# A nanobody on the helices of a VPS34 kinase domain

An arginine sat in the middle of the site, on a helix it shared with an aspartate and a glutamate. It belonged to our target, the PI3K/PI4K catalytic domain of the probable phosphatidylinositol 3-kinase VPS34 homolog from Encephalitozoon cuniculi.

Target sequence: IFPEIEIFPSSTFPILVPLRTDRGVSRIIYKKGDDLTRDLFVLETIRYMSRLMGVDLVTYKVIPLSRKEGIVEVVDGIDFTRIRSRKDLEMYIEEDRDPRHQESFEKRKVFVSTLCGYSVACYVMGIGDRNPGNMMVTRDGKFFHIDFSHVFGRDPKPISSRITIARPIRDYLVNDELIYQDFLARSGEAFLQIRRSCRKIFVLWCILAQNRIFQFDLNEIIPFAQARLRMEMSEQRALELFEKEIRGAVGSLK

Starting nanobody: EVQLVESGGGLVQPGGSLRLSCAASGFTFISSVFSWVRQAPGKGLEWIGRITYLGGTLYNPSLKSLVTISRDNSKNTLYLQMNSLRAEDTATYYCAKENLGIFYPNLLDRLDYWGQGTTVTVSS

Predicted structure:
């Protein structure tokens, strides 16, 4: 079942393994040196946020084998070490559109919508250590994150930015005022959907915390999320501050 | 249900100014994007401009110097300020809500809910 093994260069040296299943050939990554229970917790939360936002966010299966190793499902896509410029991104997310008439935006729509959804999710859960290798796009144009080792404010970087936007994406957004306005509006809508539904998310976390495999302190993560959602303020003020965070992230150099 | 009601139209002299209002109900106003559109008698629809939830605007370049779009989220109301009006600005003026699930480059094609319109007549 393991005819080919590939090791990725990273701090944990993951190993790619092709597997034959009842549904055909799937690929998995064996990861050593990581506690994948955090990834599992985050991915369960993102799946629920995806329904609350009404945005189809890509998630993947994670099987913790121990506190130091596990198995991760491979989702077909390309990461931002391969997408290095605005032109690379445009070729990837718009190549299958018909440009000759009424322009079809299907991949662009999917990309911007999922970028917005993941930006909100990462902001609310304080997902850190974002680099080009942790951000990906599927062939269908769906943007997603991987590798959730640093969450709820445990970011190793001293930088104050709470949202990370890869440079090719930033250049893509600022190149067209309409696209940028669309990104801001959709991010704001997603933020409000999550803010209005935050109690449902906290109930999910209470349920997950009953499983001893998850080592999150509810007394830490719920106040963290409430602070990010600005629950002490009006919706209008919370939205204004969130937009300031997003604009700051687009204006940052990486 | 979704309702958009324009008001403030009427007769105005050339060189005058007018502010149109659009009262919105039946949906979440604070996260919605809107456009103003006009239609002169016997002519097609002309897109005037667009406003996002925090006041970011985009205007038809031919009208940019003549109009200002604003919103008051506390009153669920949009505004179109028009200045230095001319006879060719005579039209029915509509406000419309954008469907955020649509990414067409032609902004008229994004609009899924329209008001009934308010008529502005510019004549001496």
């Amino acid at each position: 079942i393991f005819p080919e093994i590939e090791i990725f260069p990273s701090s944990t040296f993951p190993i790619l393994v092709p597997l034959r299943t009842d549904r055909g050939v799937s690929r998995i990554i064996y990861k050593k040196g990581d506690d994948l229970t955090r990834d599992l917790f985050v991915l369960e939360t993102i799946r629920y946020m995806s329904r609350l936002m009404g945005v189809d966010l890509v998630t993947y299966k994670v099987i913790p084998l121990s506190r130091k190793e596990g198995i991760v499902e491979v989702v077909d896509g390309i990461d931002f070490t391969r997408i290095r410029s605005r032109k690379d991104l445009e070729m990837y997310i718009e190549e299958d559109r018909d440009p000759r008439h009424q322009e079809s935006f299907e991949k662009r729509k999917v990309f911007v919508s999922t970028l917005c959804g993941y930006s909100v999710a990462c902001y609310v859960m304080g997902i850190g250590d974002r680099n080009p290798g942790n951000m990906m796009v599927t062939r269908d144009g769906k943007f997603f994150h991987i590798d959730f080792s640093h969450v709820f404010g445990r970011d190793p970087k001293p930088i104050s930015s709470r949202i990370t936007i890869a440079r090719p994406i930033r250049d893509y957004l600022v190149n067209d005022e309409l696209i940028y306005q669309d990104f801001l509006a959709r991010s704001g809508e997603a933020f409000l959907q999550i803010r209005r539904s935050c109690r449902k998310i906290f109930v999910l976390w209470c349920i997950l915390a009953q499983n001893r495999i998850f080592q999150f302190d509810l007394n830490e993560i719920i106040p963290f999320a409430q602070a990010r959602l600005r629950m002490e303020m009006s919706e209008q003020r919370a939205l204004e501050l969130f937009e300031k965070e997003i604009r700051g992230a687009v204006g940052s150099l990486k | 249900e979704v309702q958009l009601v324009e008001s403030g139209g009427g007769l105005v002299q050339p060189g005058g100014s007018l502010r149109l209002s659009c009262a919105a109900s039946g949906f979440t106003f604070i996260s919605s994007v809107f456009s103003w559109v006009r239609q002169a008698p016997g002519k097609g629809l002309e897109w005037i401009g667009r406003i996002t939830y925090l006041g970011g605007t985009l205007y038809n370049p031919s009208l940019k110097s003549l109009v200002t779009i604003s919103r008051d989220n506390s009153k669920n109301t949009l505004y179109l300020q028009m200045n230095s009006l001319r006879a060719e600005d005579t039209a029915t003026y509509y406000c419309a809500k954008e469907n955020l699930g649509i990414f067409y480059p032609n902004l008229l094609d994004r609009l899924d809910y329209w008001g009934q319109g308010t008529t502005v007549t510019v004549s001496s």

All structures and binding outcomes here came from computation, and none was measured. Numbering ran sequentially along each chain, without an antibody scheme.

That arginine, Arg186, hydrogen-bonded to the backbone of the binder's CDR3, while the target's Asp182 formed salt bridges with the binder's Arg50 and Arg110. Each round made one mutation in the incumbent, the best design so far.

## CDR3 and CDR1, on opposite sides of the site

The first round changed Tyr104 to Ser in CDR3, where the tyrosine had only grazed the target's Glu103. Predicted affinity rose, and this became the incumbent. The serine brushed the target's Phe105, and the binder's Leu100 gained packing against Glu189. Shedding a bulky, little-used ring may have let the loop settle.

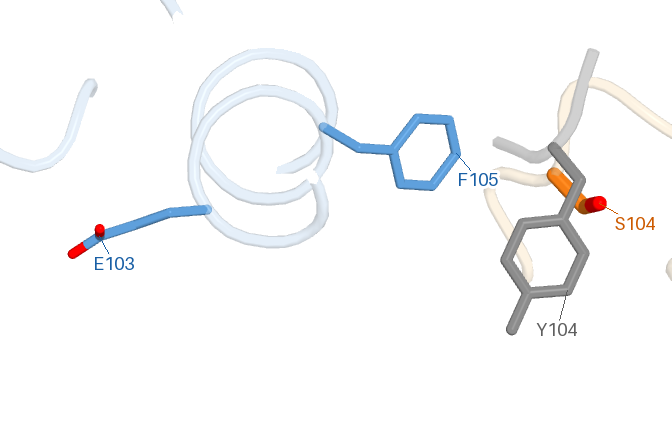
Tyr104 to Ser near Glu103 and Phe105, with the old side chain gray, the new one orange and target residues blue. These views use one predicted model apiece and draw its polar contacts as dashes; the text follows the consensus of the predictions, so the two can differ.

In CDR1, Ile30 to Ala shortened a side chain that lay against the target's Leu192 and Glu235. The mutation was predicted to be tolerated, and the incumbent stayed. Alanine scarcely reached the target's Gln236, and the binder's Tyr53 stopped packing against Leu184. Apparently the isoleucine had contributed little.

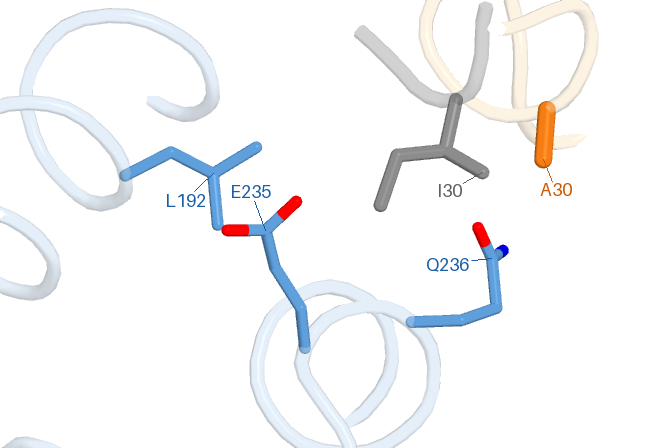
Ile30 to Ala, with the target's Leu192, Glu235 and Gln236.

Back in CDR3, Leu100 to His replaced a residue that rested on the target's Glu189 and hydrogen-bonded through its backbone to Arg186. This variant was expected to be a weaker binder and was dropped. Histidine kept those contacts and added a hydrogen bond to Glu189, while the binder's Phe103 came away from the target's Phe105. The new bond perhaps could not repay the cost of partly burying a polar group.

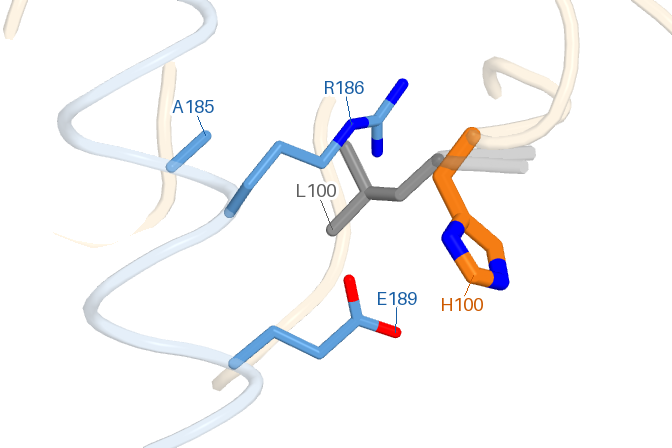
Leu100 to His beside the target's Ala185, Arg186 and Glu189.

## The edge of CDR2

Gly56 to Lys added a long side chain where the binder had just skimmed the target's Gln181. Predicted affinity fell, so glycine stayed. The lysine packed against Gln181 but brought its positive charge near the target's Arg247. The binder also lost Tyr53's hydrogen bond to Glu243 and Phe103's packing against Phe105. Repulsion was a plausible cause, as was losing glycine's backbone freedom.

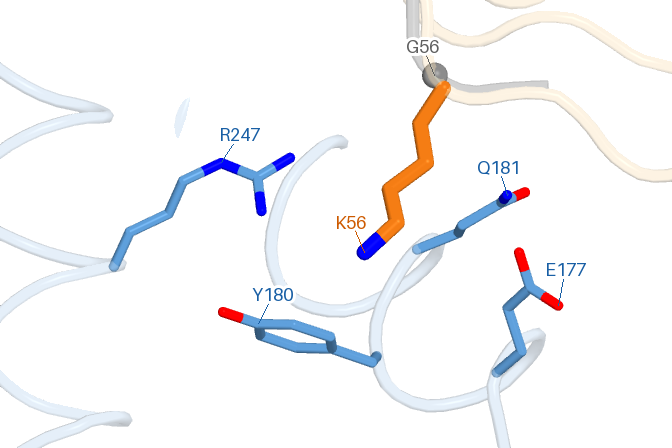
Gly56 to Lys among the target's Glu177, Tyr180, Gln181 and Arg247.

Next came Leu54 to Ser, at a position that leaned on the target's Glu240 and Glu243. Predicted affinity held about level, and leucine was retained. Serine traded that packing for a hydrogen bond to Glu243, seemingly an even exchange on this acidic patch.

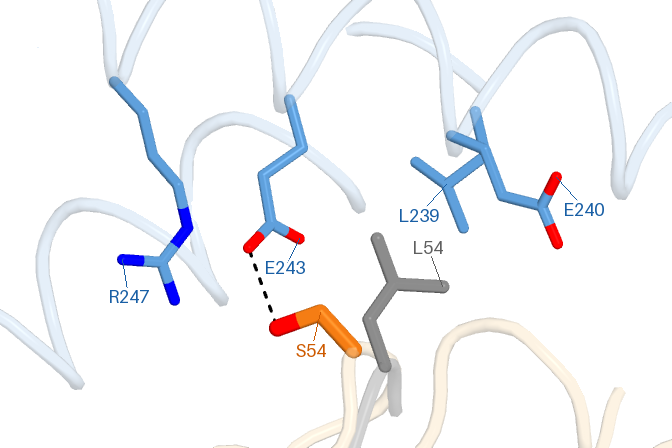
Leu54 to Ser, with the target's Leu239, Glu240, Glu243 and Arg247.

## CDR1 and CDR2 around the target's Leu239

Ile30 to Phe returned to the CDR1 residue touching the target's Leu192 and Glu235. Predicted affinity increased greatly, and the variant took over as incumbent. The ring lay across the target's Glu235, Gln236 and Leu239, although the binder's Tyr53 lost its packing against Leu184. A broad, flat face probably covered the leucine and the carbon stems of its polar neighbours as neither isoleucine nor alanine could.

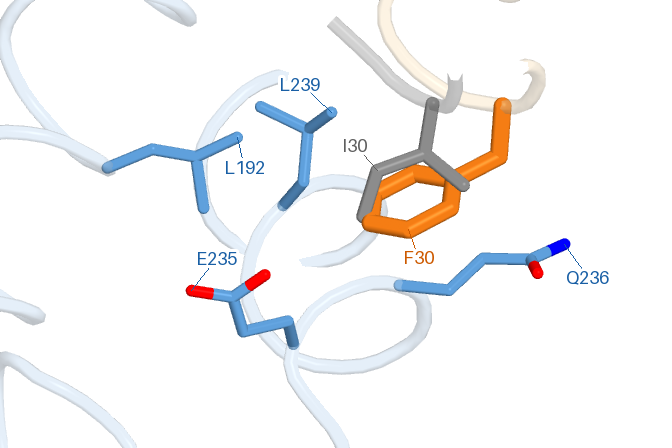
Ile30 to Phe beside the target's Leu192, Glu235, Gln236 and Leu239.

Phe30 to Leu then swapped that ring, seated on Glu235, Gln236 and Leu239, for a branched chain. The change was predicted to be damaging, and phenylalanine remained. Leucine touched the same target residues and Leu192 as well, suggesting that aromatic shape mattered more than simply reaching neighbours.

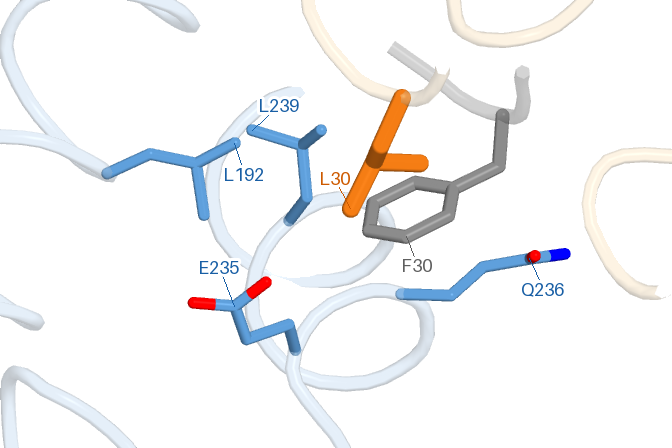
Phe30 to Leu, with the target's Leu192, Glu235, Gln236 and Leu239.

In CDR2, Tyr53 to Gln altered a residue that packed against the target's Ala185 and Leu239 and hydrogen-bonded to the backbone of Leu184. The result was expected to be a stronger binder and was carried forward. Glutamine preserved the packing and bonded to the backbone of Ala185 instead. The binder's Phe30 now reached Leu192 and its Leu54 reached Leu239, though its Phe103 left Arg108. The slimmer side chain may have let its neighbours close in.

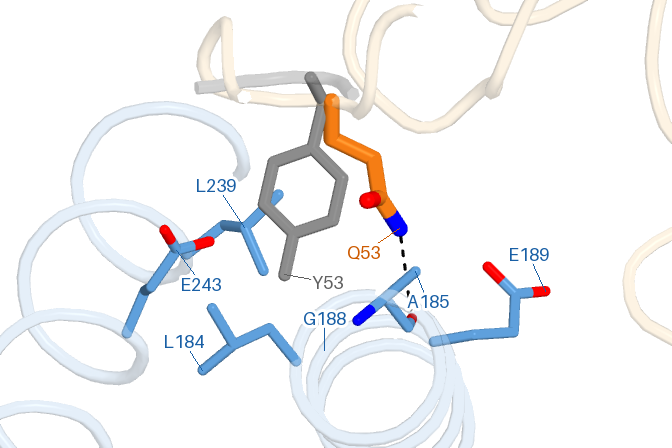
Tyr53 to Gln among target residues including Leu184, Ala185 and Leu239.

## CDR2 and CDR3 along the target's helices

Thr57 to Asn changed a CDR2 residue whose backbone hydrogen-bonded to the target's Gln181. Predicted affinity hardly moved, leaving the incumbent in place. The bond survived, presumably because it needed no particular side chain. Elsewhere, the binder's Phe103 regained the target's Arg108 and lost Val112.

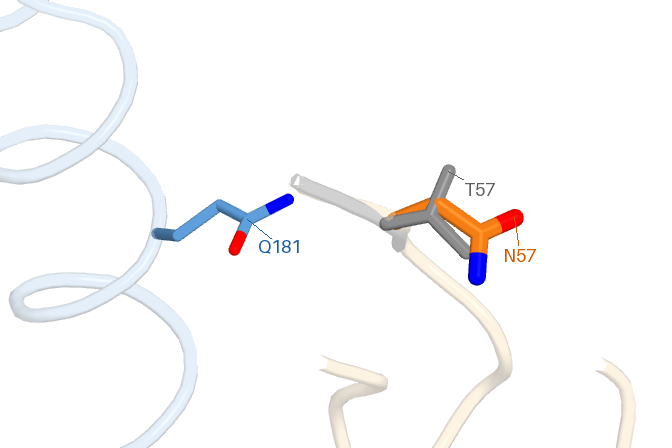
Thr57 to Asn next to the target's Gln181.

In CDR3, Pro105 to Asp placed a charge where proline had rested against the target's Phe105. This was predicted to be tolerated but brought no advantage, so proline stayed. Aspartate kept the packing and formed a salt bridge with the target's Arg108. The cost of drawing those charges out of water may have cancelled their attraction.

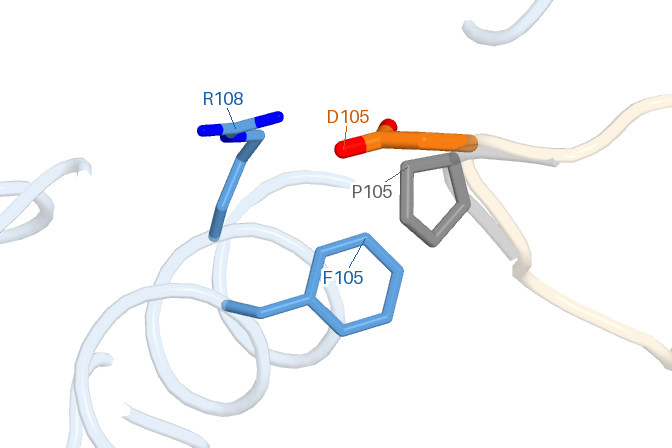
Pro105 to Asp, with the target's Phe105 and Arg108.

Leu100 to Gln revisited the leucine that lay on the target's Glu189 and bonded through its backbone to Arg186. Predicted affinity decreased, and the mutation was set aside. Glutamine held the backbone bond but lost the packing. Together with the histidine result, this suggested a preference for a nonpolar side chain, even beside charged target residues.

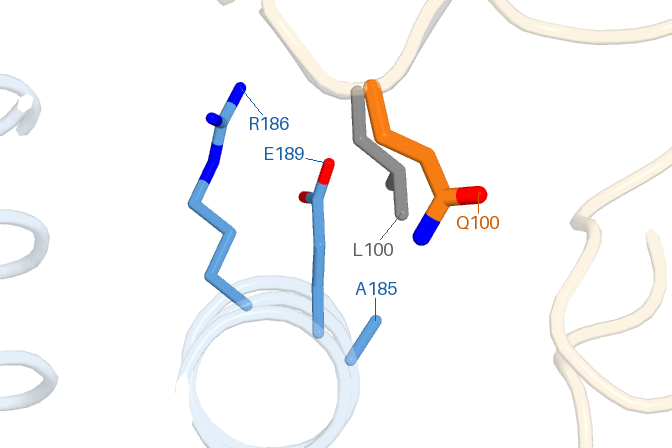
Leu100 to Gln near the target's Ala185, Arg186 and Glu189.

In CDR2, Leu58 to Ile moved the branch point of a side chain touching the target's Glu177 and Leu178. The variant was expected to bind about equally well and was not adopted. Isoleucine kept those contacts and also reached Gln181, so either hydrophobic shape seemed to serve.

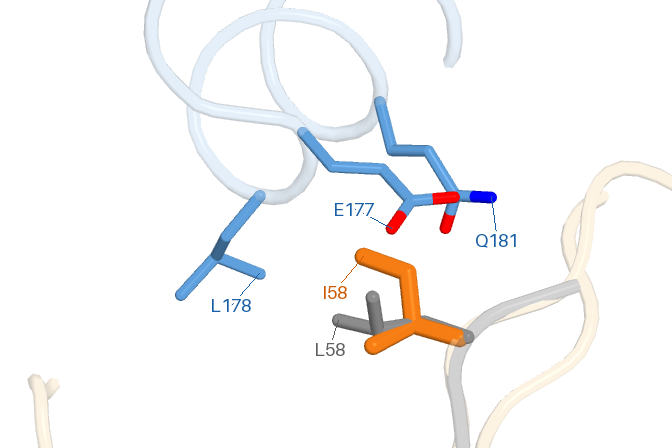
Leu58 to Ile beside the target's Glu177, Leu178 and Gln181.

Phe103 to Lys replaced a CDR3 ring nestled among the target's Phe105, Lys109, Val112, Asp182 and Arg186. Predicted affinity fell, and the incumbent stood. Lysine retained packing only with Lys109 and Arg186, its charge close to the arginine's, while the binder's Leu100 gained contact with Ala185. Lost hydrophobic contact and repulsion in a basic pocket probably both contributed.

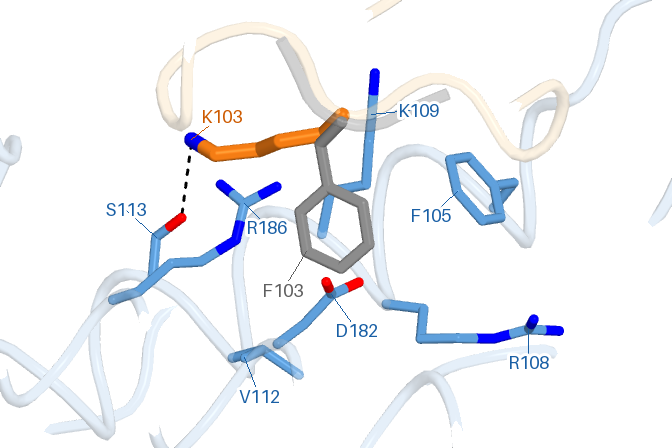
Phe103 to Lys among target residues including Phe105, Lys109, Val112, Asp182 and Arg186.

One position away, Ile102 to Arg changed a residue with no lasting contact with the target. The effect was predicted to be neutral, and isoleucine stayed. A backbone hydrogen bond to the target's Arg186 appeared, but the side chain found no partner and likely faced solvent.

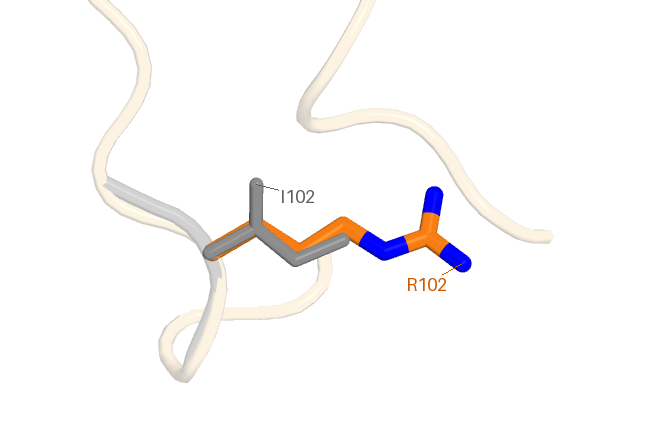
Ile102 to Arg, with no target residue near enough to be drawn.

In CDR2, Leu54 to Tyr enlarged a residue that now lay against the target's Leu239, Glu240 and Glu243. Predicted affinity was essentially unchanged, as was the incumbent. Tyrosine packed against the target's Leu184, Leu239 and Glu243, while the binder's Phe30 lost Leu192. With serine also tolerated, this position appeared undemanding about size and polarity.

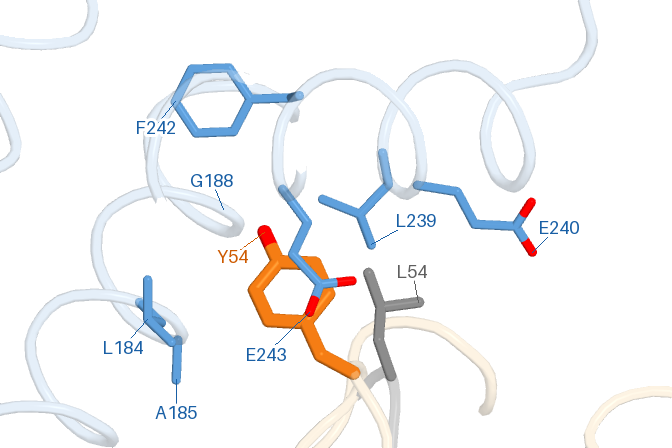
Leu54 to Tyr among target residues including Leu184, Leu239, Glu240 and Glu243.

## The whole interface

The best design carried Tyr104 to Ser, Ile30 to Phe and Tyr53 to Gln. Its interface was modelled with confidence, and it was expected to be a far stronger binder than the starting nanobody.

Final nanobody: EVQLVESGGGLVQPGGSLRLSCAASGFTFFSSVFSWVRQAPGKGLEWIGRITQLGGTLYNPSLKSLVTISRDNSKNTLYLQMNSLRAEDTATYYCAKENLGIFSPNLLDRLDYWGQGTTVTVSS

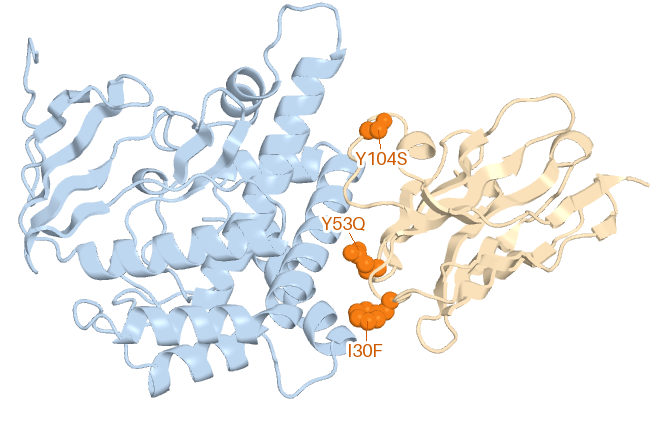
The final complex, with the target pale blue, the binder pale orange and side chains that differ from the start as orange spheres.

So what did this target want? The predictions favored an aromatic ring on each side of the site: the binder's Phe30 over the target's Leu239, and its Phe103 among Val112, Lys109 and Arg186. Between them, they favored nonpolar Leu100 against the target's Glu189 and Gln53 bonded to the target's backbone, with serine preferred to tyrosine at binder position 104. The binder's Arg50 and Arg110 still formed salt bridges with Asp182, though no round tested their worth.

Binder positions 54, 57, 58, 102 and 105 accepted the substitutions tried, and added hydrogen bonds or a salt bridge there brought no clear predicted gain. The predictions argued against giving up either phenylalanine, putting a polar side chain at position 100, or placing lysine near the target's Arg186 or Arg247.